A lone tyrosine is the only aromatic residue at this site on a DUF1659 domain-containing protein from Tumebacillus. It sits on a strand, near a helical surface rich in alanine, valine and leucine. The binder is a nanobody, numbered sequentially rather than by an antibody scheme. However plausible they seem, all structures and binding effects here are computed, not measured.

Target: MINTNEGFSSMSLHLQTGFDEKGAPLYKDKSYSRVLPSAAQDDVYAVGEALASLSSYQLHHIQLTNREDLTRI

Starting binder: QVQLVESGGGLVQAGGSLRLSCVVSGSVSNVLLEGWYRQAPGKQRELVAAISSTGLILYVDSVKGRFTISKDNAKKTVYLQMNSLKPEDTADYFCNLVLKGRGFTHVWGQGTQVTVSS

Here is the predicted structure of the unmutated complex.
Amino acid sequence: MINTNEGFSSMSLHLQTGFDEKGAPLYKDKSYSRVLPSAAQDDVYAVGEALASLSSYQLHHIQLTNREDLTRI
Amino acid sequence: QVQLVESGGGLVQAGGSLRLSCVVSGSVSNVLLEGWYRQAPGKQRELVAAISSTGLILYVDSVKGRFTISKDNAKKTVYLQMNSLKPEDTADYFCNLVLKGRGFTHVWGQGTQVTVSS
């Protein structure tokens, strides 16, 4: 029998920092952990946009990684 | 007008604990995010922890497992419990609100100094 418990999730902001010599976009990641609980995707994105608004970089996308701890009882 | 007043900073030895408080006064609407930032000398201000209006909680990796953000809506107060403090946690700590309207409005407190001695 498997018990499923909430684990910690992580959230990465993928920020566009500029372009390389050939005009391709360059990115930098900012990651955050202990994201609890899982929120609606629209809420996650709004929070990411708010955090990005303090920088001059454009938010390109957000990667949300969810985790569950499984234990055998 | 919205005002933020931080308290709870001070001098503490490494391994110690502090609890920061941020009291929100005035009328607020459309609060999206409440958080703590810190700025060490010569460094850019960085997010430490945040809690959203929908309950999303974030921490910067360097404080994971050591710091806990919480809020008391009745007291209009946001807390940061800081355990297992390290000298690299030494900084000015600033409370922040983000209000969502047409864009994002950041409201800042004046900060409270945390100094962790080795």

Mutations always refer to the binder. Each variant is made from, and compared with, the running best, initially the starting binder.

## Variant 1

Q: Tyr59 in CDR2 makes a backbone-to-backbone hydrogen bond with target Ser33. Would you expect p.Tyr59Asn to help this binder engage the target?

A: No, predicted engagement seems unaffected, and the starting binder stays. Asn59 keeps the bond, which probably depends little on the side chain.

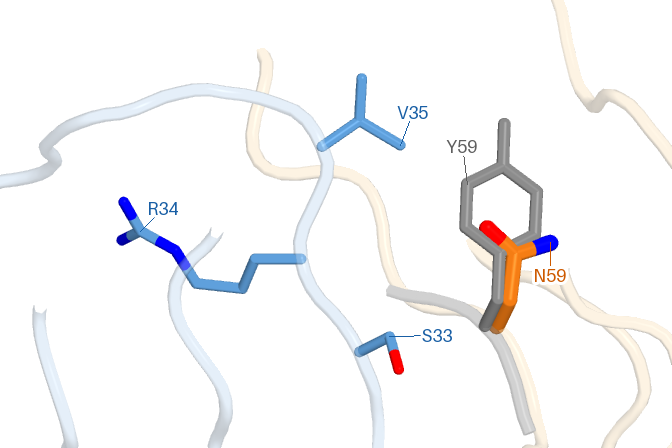
Close-up of p.Tyr59Asn with target Ser33, Arg34 and Val35, showing the old side chain in gray, the new in orange and target residues in blue. Dashes in these pictures mark polar contacts in a single prediction; a bond that most other predictions lack is treated as absent in the text.

## Variant 2

Q: In CDR2, Thr54 rests against target Asp43, Gly55 grazes target Leu36, and Ile57 skims target Ser33 through Leu36. Is the p.Thr54Ile, p.Gly55Tyr, p.Ile57Leu variant predicted to be the better binder?

A: No, it is predicted worse and is dropped. Its position on the target is too uncertain to read contacts or single out a mutation.

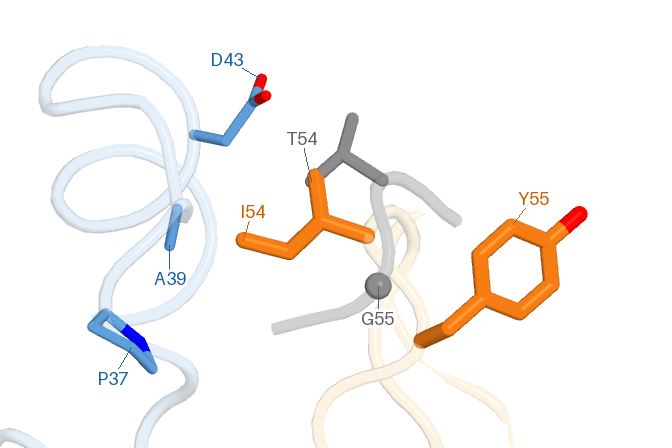
p.Thr54Ile and p.Gly55Tyr with target Pro37, Ala39 and Asp43.

## Variant 3

Q: Thr54 meets target Asp43, while Leu56, also in CDR2, lies against target Val44 and Val47. Is p.Thr54Ile with p.Leu56Val expected to increase affinity?

A: Yes, an increase is expected, and this becomes the running best. The binder shifts. Ile54 nestles among target Met11, Val35, Ala39, Asp43, Val44 and Val47 and forms a backbone hydrogen bond with target Leu36. Val56 meets target Tyr32 and Val35. The largely nonpolar pocket plausibly suits isoleucine better than threonine, though the two mutations share the credit.

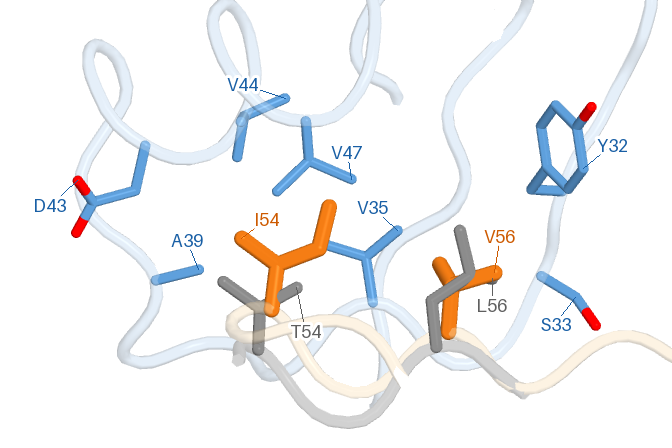
p.Thr54Ile and p.Leu56Val with target Tyr32, Val35, Asp43, Val44 and Val47, the earlier binder superimposed on the new pose.

## Variant 4

Q: Ile54 fills that pocket, Gly55 brushes target Arg34 and Leu36, and Leu58 in CDR2 brushes target Tyr32 and Leu51. Would you expect p.Ile54Val, p.Gly55Leu and p.Leu58Asn to help engagement?

A: No, they should hinder it greatly, and are discarded. Val54 keeps the backbone bond but packs only against target Ala39. Leu55 meets target Leu36, and Asn58 meets target Tyr32. An underfilled pocket is one possible cause among the three changes.

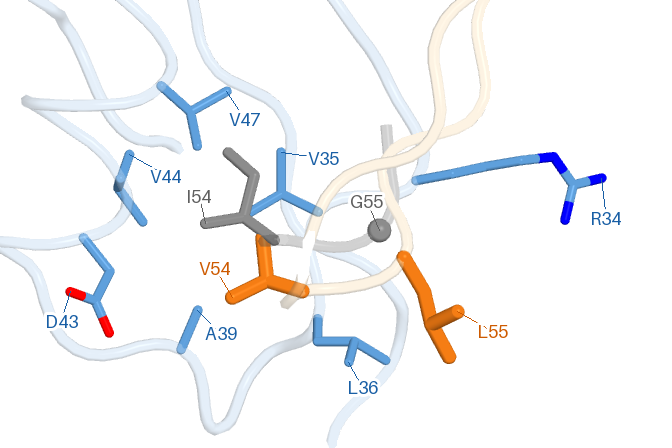
p.Ile54Val and p.Gly55Leu with target Val35, Leu36, Ala39, Asp43 and Val47.

## Variant 5

Q: In CDR2, Ser52 contacts target Val47 and Ser53 only grazes it; Lys100 in CDR3 lies on target Ala46. Is the p.Ser52Thr, p.Ser53Leu, p.Lys100Leu variant predicted to bind better?

A: Yes, it is predicted better and becomes the running best. Thr52 stays on target Val47, Leu53 reaches target Asp43, and Leu100 hardly meets target Ala46. Extra nonpolar surface against the helix may help, but no mutation is isolated.

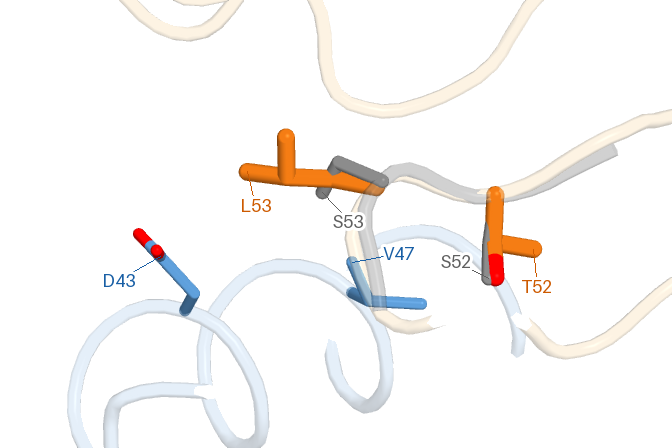
p.Ser53Leu and p.Ser52Thr with target Asp43 and Val47.

## Variant 6

Q: Thr52 sits on target Val47, and Phe104 in CDR3 covers target Glu49, Ala50 and Ser53. Is p.Thr52Leu with p.Phe104Tyr expected to increase affinity?

A: No; a large decrease is expected, so neither is kept. Leu52 touches target Val47 and Leu51. Tyr104 hydrogen-bonds to target Glu49 and the backbone of target Ala46, but leaves target Ser53. These contacts do not readily explain so large a loss.

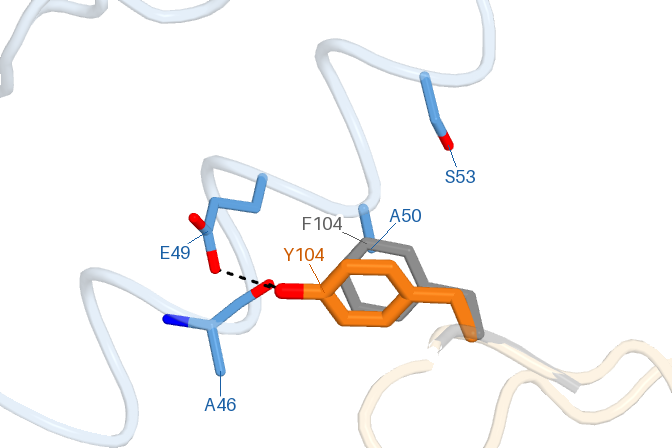
p.Phe104Tyr with target Ala46, Glu49, Ala50 and Ser53.

## Variant 7

Q: Val98 in CDR3 just reaches target Ala50. Would you expect p.Val98Ser to help engagement?

A: No, it should hinder engagement, and valine stays. Ser98 finds no stable contact, and binder Phe104 loses target Ser53. A small polar residue probably offers too little surface to the helix and neighboring binder residues.

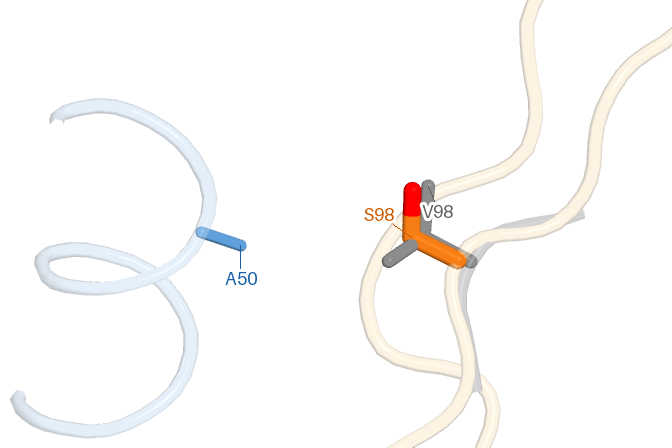
p.Val98Ser with target Ala50.

## Variant 8

Q: Leu33 in CDR1 lightly touches target Val47, Ala50, Leu51 and Leu54, while Gly55 skims target Arg34 and Leu36. Is the p.Leu33Gly, p.Gly55Ala variant predicted to be the better binder?

A: No, it is predicted far worse and is set aside. Gly33 makes no lasting contact, Ala55 meets target Leu36, and binder Leu32 loses target Val47. Removing leucine may leave a cavity or loosen CDR1, although the alanine may also contribute.

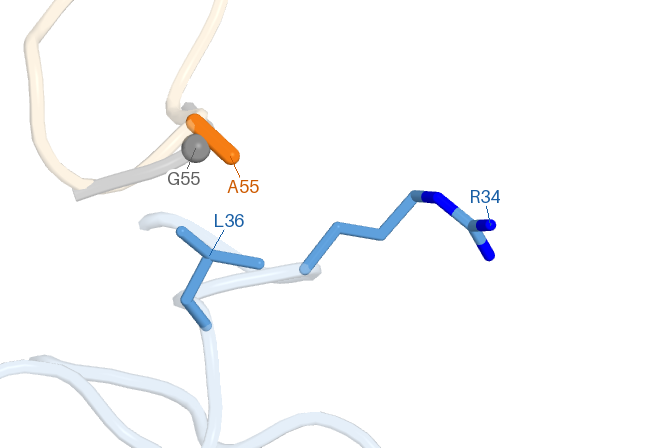
p.Gly55Ala with target Arg34 and Leu36.

## Variant 9

Q: Gly55 makes only glancing contact with target Arg34 and Leu36. Is p.Gly55Glu expected to increase affinity?

A: No; a decrease is expected, and glycine stays. Glu55 lies against target Leu36 without forming a salt bridge to the arginine, and binder Leu32 again loses target Val47. A side chain here may nudge the binder out of place.

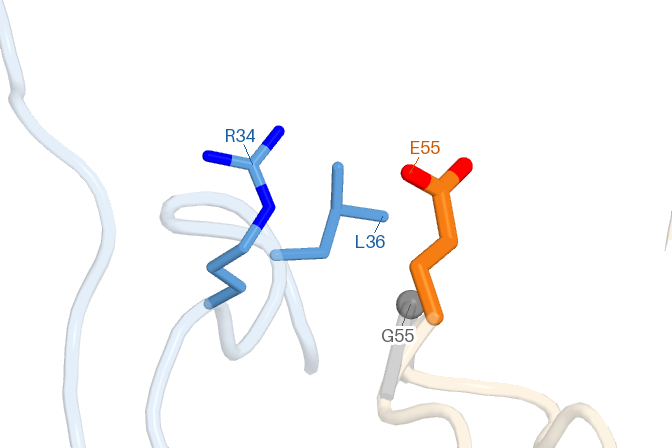
p.Gly55Glu with target Arg34 and Leu36.

## Variant 10

Q: Leu32 in CDR1 rests on target Ala46 and Val47, and Phe104 spans target Glu49, Ala50 and Ser53. Would you expect p.Leu32Ile with p.Phe104Ile to help engagement?

A: No, the pair should hinder it and is dropped. Ile32 keeps both contacts, but Ile104 only brushes target Ala46 and Glu49. Losing the flat ring seems the likelier cause, though it is not tested alone.

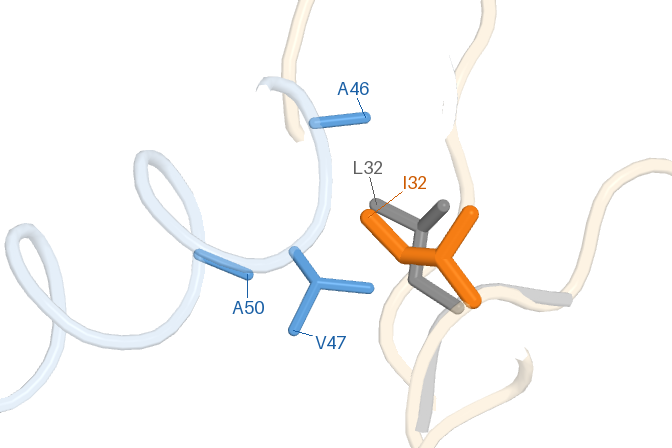
p.Leu32Ile with target Ala46, Val47 and Ala50.

## Variant 11

Q: Leu53 leans on target Asp43, and Gly55 grazes target Arg34 and Leu36. Is the p.Leu53Ser, p.Gly55Ala variant predicted to bind better?

A: No, it is predicted worse, and the running best stands. Ser53 on the binder gives up target Asp43 and only skims target Leu36 and Val47. Ala55 meets target Leu36, while binder Leu32 loses target Val47. Either mutation could be responsible.

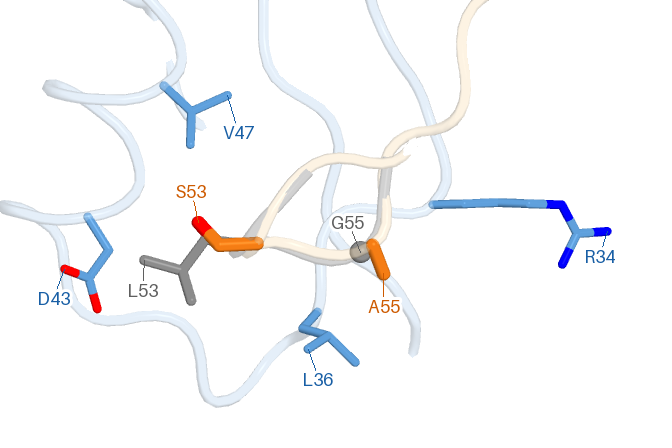
p.Leu53Ser and p.Gly55Ala with target Arg34, Leu36, Asp43 and Val47.

## Variant 12

Q: Val98 has only its faint contact with target Ala50. Is p.Val98Tyr expected to increase affinity?

A: Yes, an increase is expected, giving a new running best. Tyr98 lies against target Ala50 and Leu54 and hydrogen-bonds to target Ser53; binder Leu32 also gains target Ala50. The ring likely bridges a gap that valine and serine leave open, bringing a hydroxyl within reach of a partner.

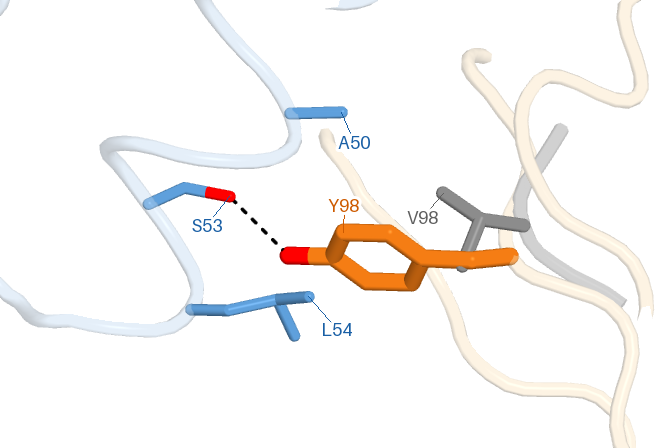
p.Val98Tyr with target Ala50, Ser53 and Leu54.

## Variant 13

Q: Ile54 occupies the pocket between target strand and helix, its backbone bonded to target Leu36. Would you expect p.Ile54Pro to help engagement?

A: No, it should hinder engagement severely, so isoleucine stays. The variant cannot be placed reliably on the target. Proline lacks a backbone NH and restricts the loop's shape, so it may disrupt both the bond and the pocket fit.

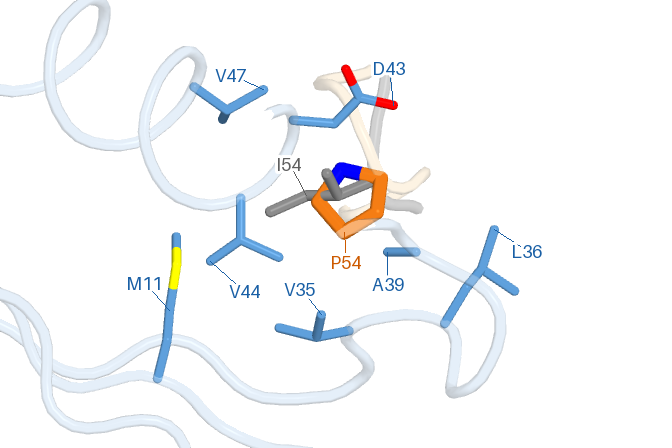
p.Ile54Pro, superimposed on the earlier design's pose, with target Met11, Val35, Leu36, Ala39, Asp43, Val44 and Val47.

## Variant 14

Q: Val56 contacts target Tyr32 and Val35, while Tyr98 engages target Ala50, Ser53 and Leu54. Is the p.Val56Leu, p.Tyr98Val variant predicted to be the better binder?

A: No, it is predicted worse and is not kept. Leu56 retains both partners, whereas Val98 hardly reaches target Ala50. Undoing the tyrosine's gain could account for the loss, leaving the effect of Leu56 unclear.

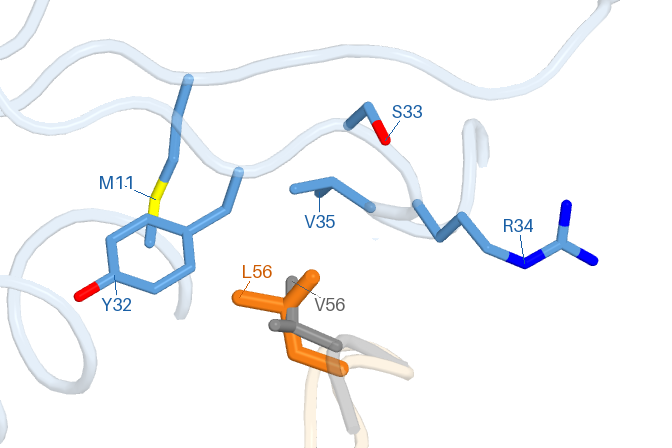
p.Val56Leu with target Met11, Tyr32, Ser33, Arg34 and Val35.

## Variant 15

Q: Gly55 still only brushes target Arg34 and Leu36. Is p.Gly55Leu on its own expected to increase affinity?

A: No; a decrease is expected, and glycine is retained. Leu55 meets target Leu36, but binder Leu32 loses target Val47. Since this resembles the glutamate result, charge is unlikely to be the whole problem.

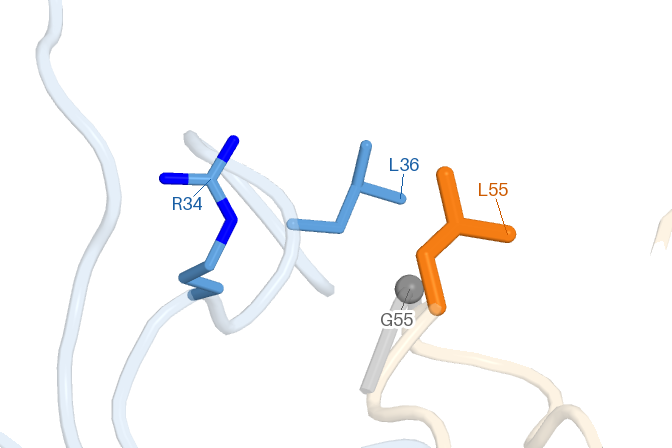
p.Gly55Leu with target Arg34 and Leu36.

## Variant 16

Q: Would you expect p.Gly55Met, a flexible side chain in place of glycine's light touch on target Arg34 and Leu36, to help engagement?

A: No, it should hinder engagement and is discarded. Met55 also gains target Leu36 while binder Leu32 loses target Val47. The loop may need glycine's small size or its unusual backbone freedom.

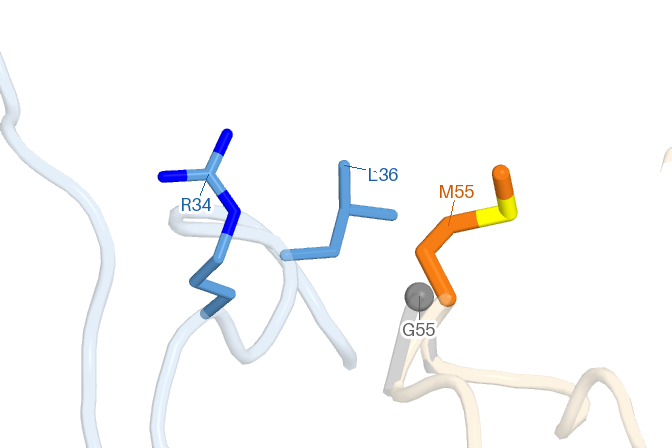
p.Gly55Met with target Arg34 and Leu36.

## What the predictions favor

Variant 12 is the overall best, predicted to bind far better than the start, with a confidently modelled interface. It carries p.Ser52Thr, p.Ser53Leu, p.Thr54Ile, p.Leu56Val, p.Val98Tyr and p.Lys100Leu.

Final binder: QVQLVESGGGLVQAGGSLRLSCVVSGSVSNVLLEGWYRQAPGKQRELVAAITLIGVILYVDSVKGRFTISKDNAKKTVYLQMNSLKPEDTADYFCNLYLLGRGFTHVWGQGTQVTVSS

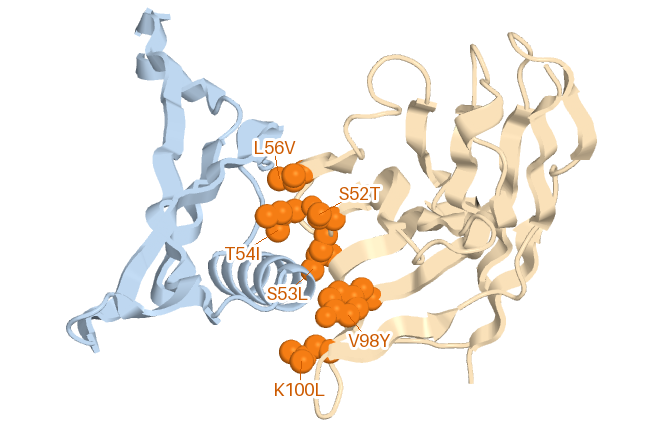
The final complex, with the target in pale blue, the binder in pale orange and side chains that differ from the start as orange spheres.

The predictions favor a mostly nonpolar binder face centered on CDR2. Ile54 fills the pocket between target strand and helix, with its backbone bonded to target Leu36. Around it, binder Thr52 and Leu53 meet target Val47 and Asp43, while binder Val56 and Leu58 cover target Tyr32, though these four are never tested singly. Along the target helix, the favored arrangement is an aliphatic residue at binder position 32, a tyrosine at 98 that both packs and hydrogen-bonds, and a phenylalanine at 104.

In the binder, the predictions argue against proline at 54, a small polar residue at 98 and replacing Gly55, since every variant that does so fares worse. Shrinking Leu33 or Ile54 and replacing Phe104 also look unfavorable, although that evidence comes from combined mutations. An added contact is not enough if it disturbs the fit elsewhere.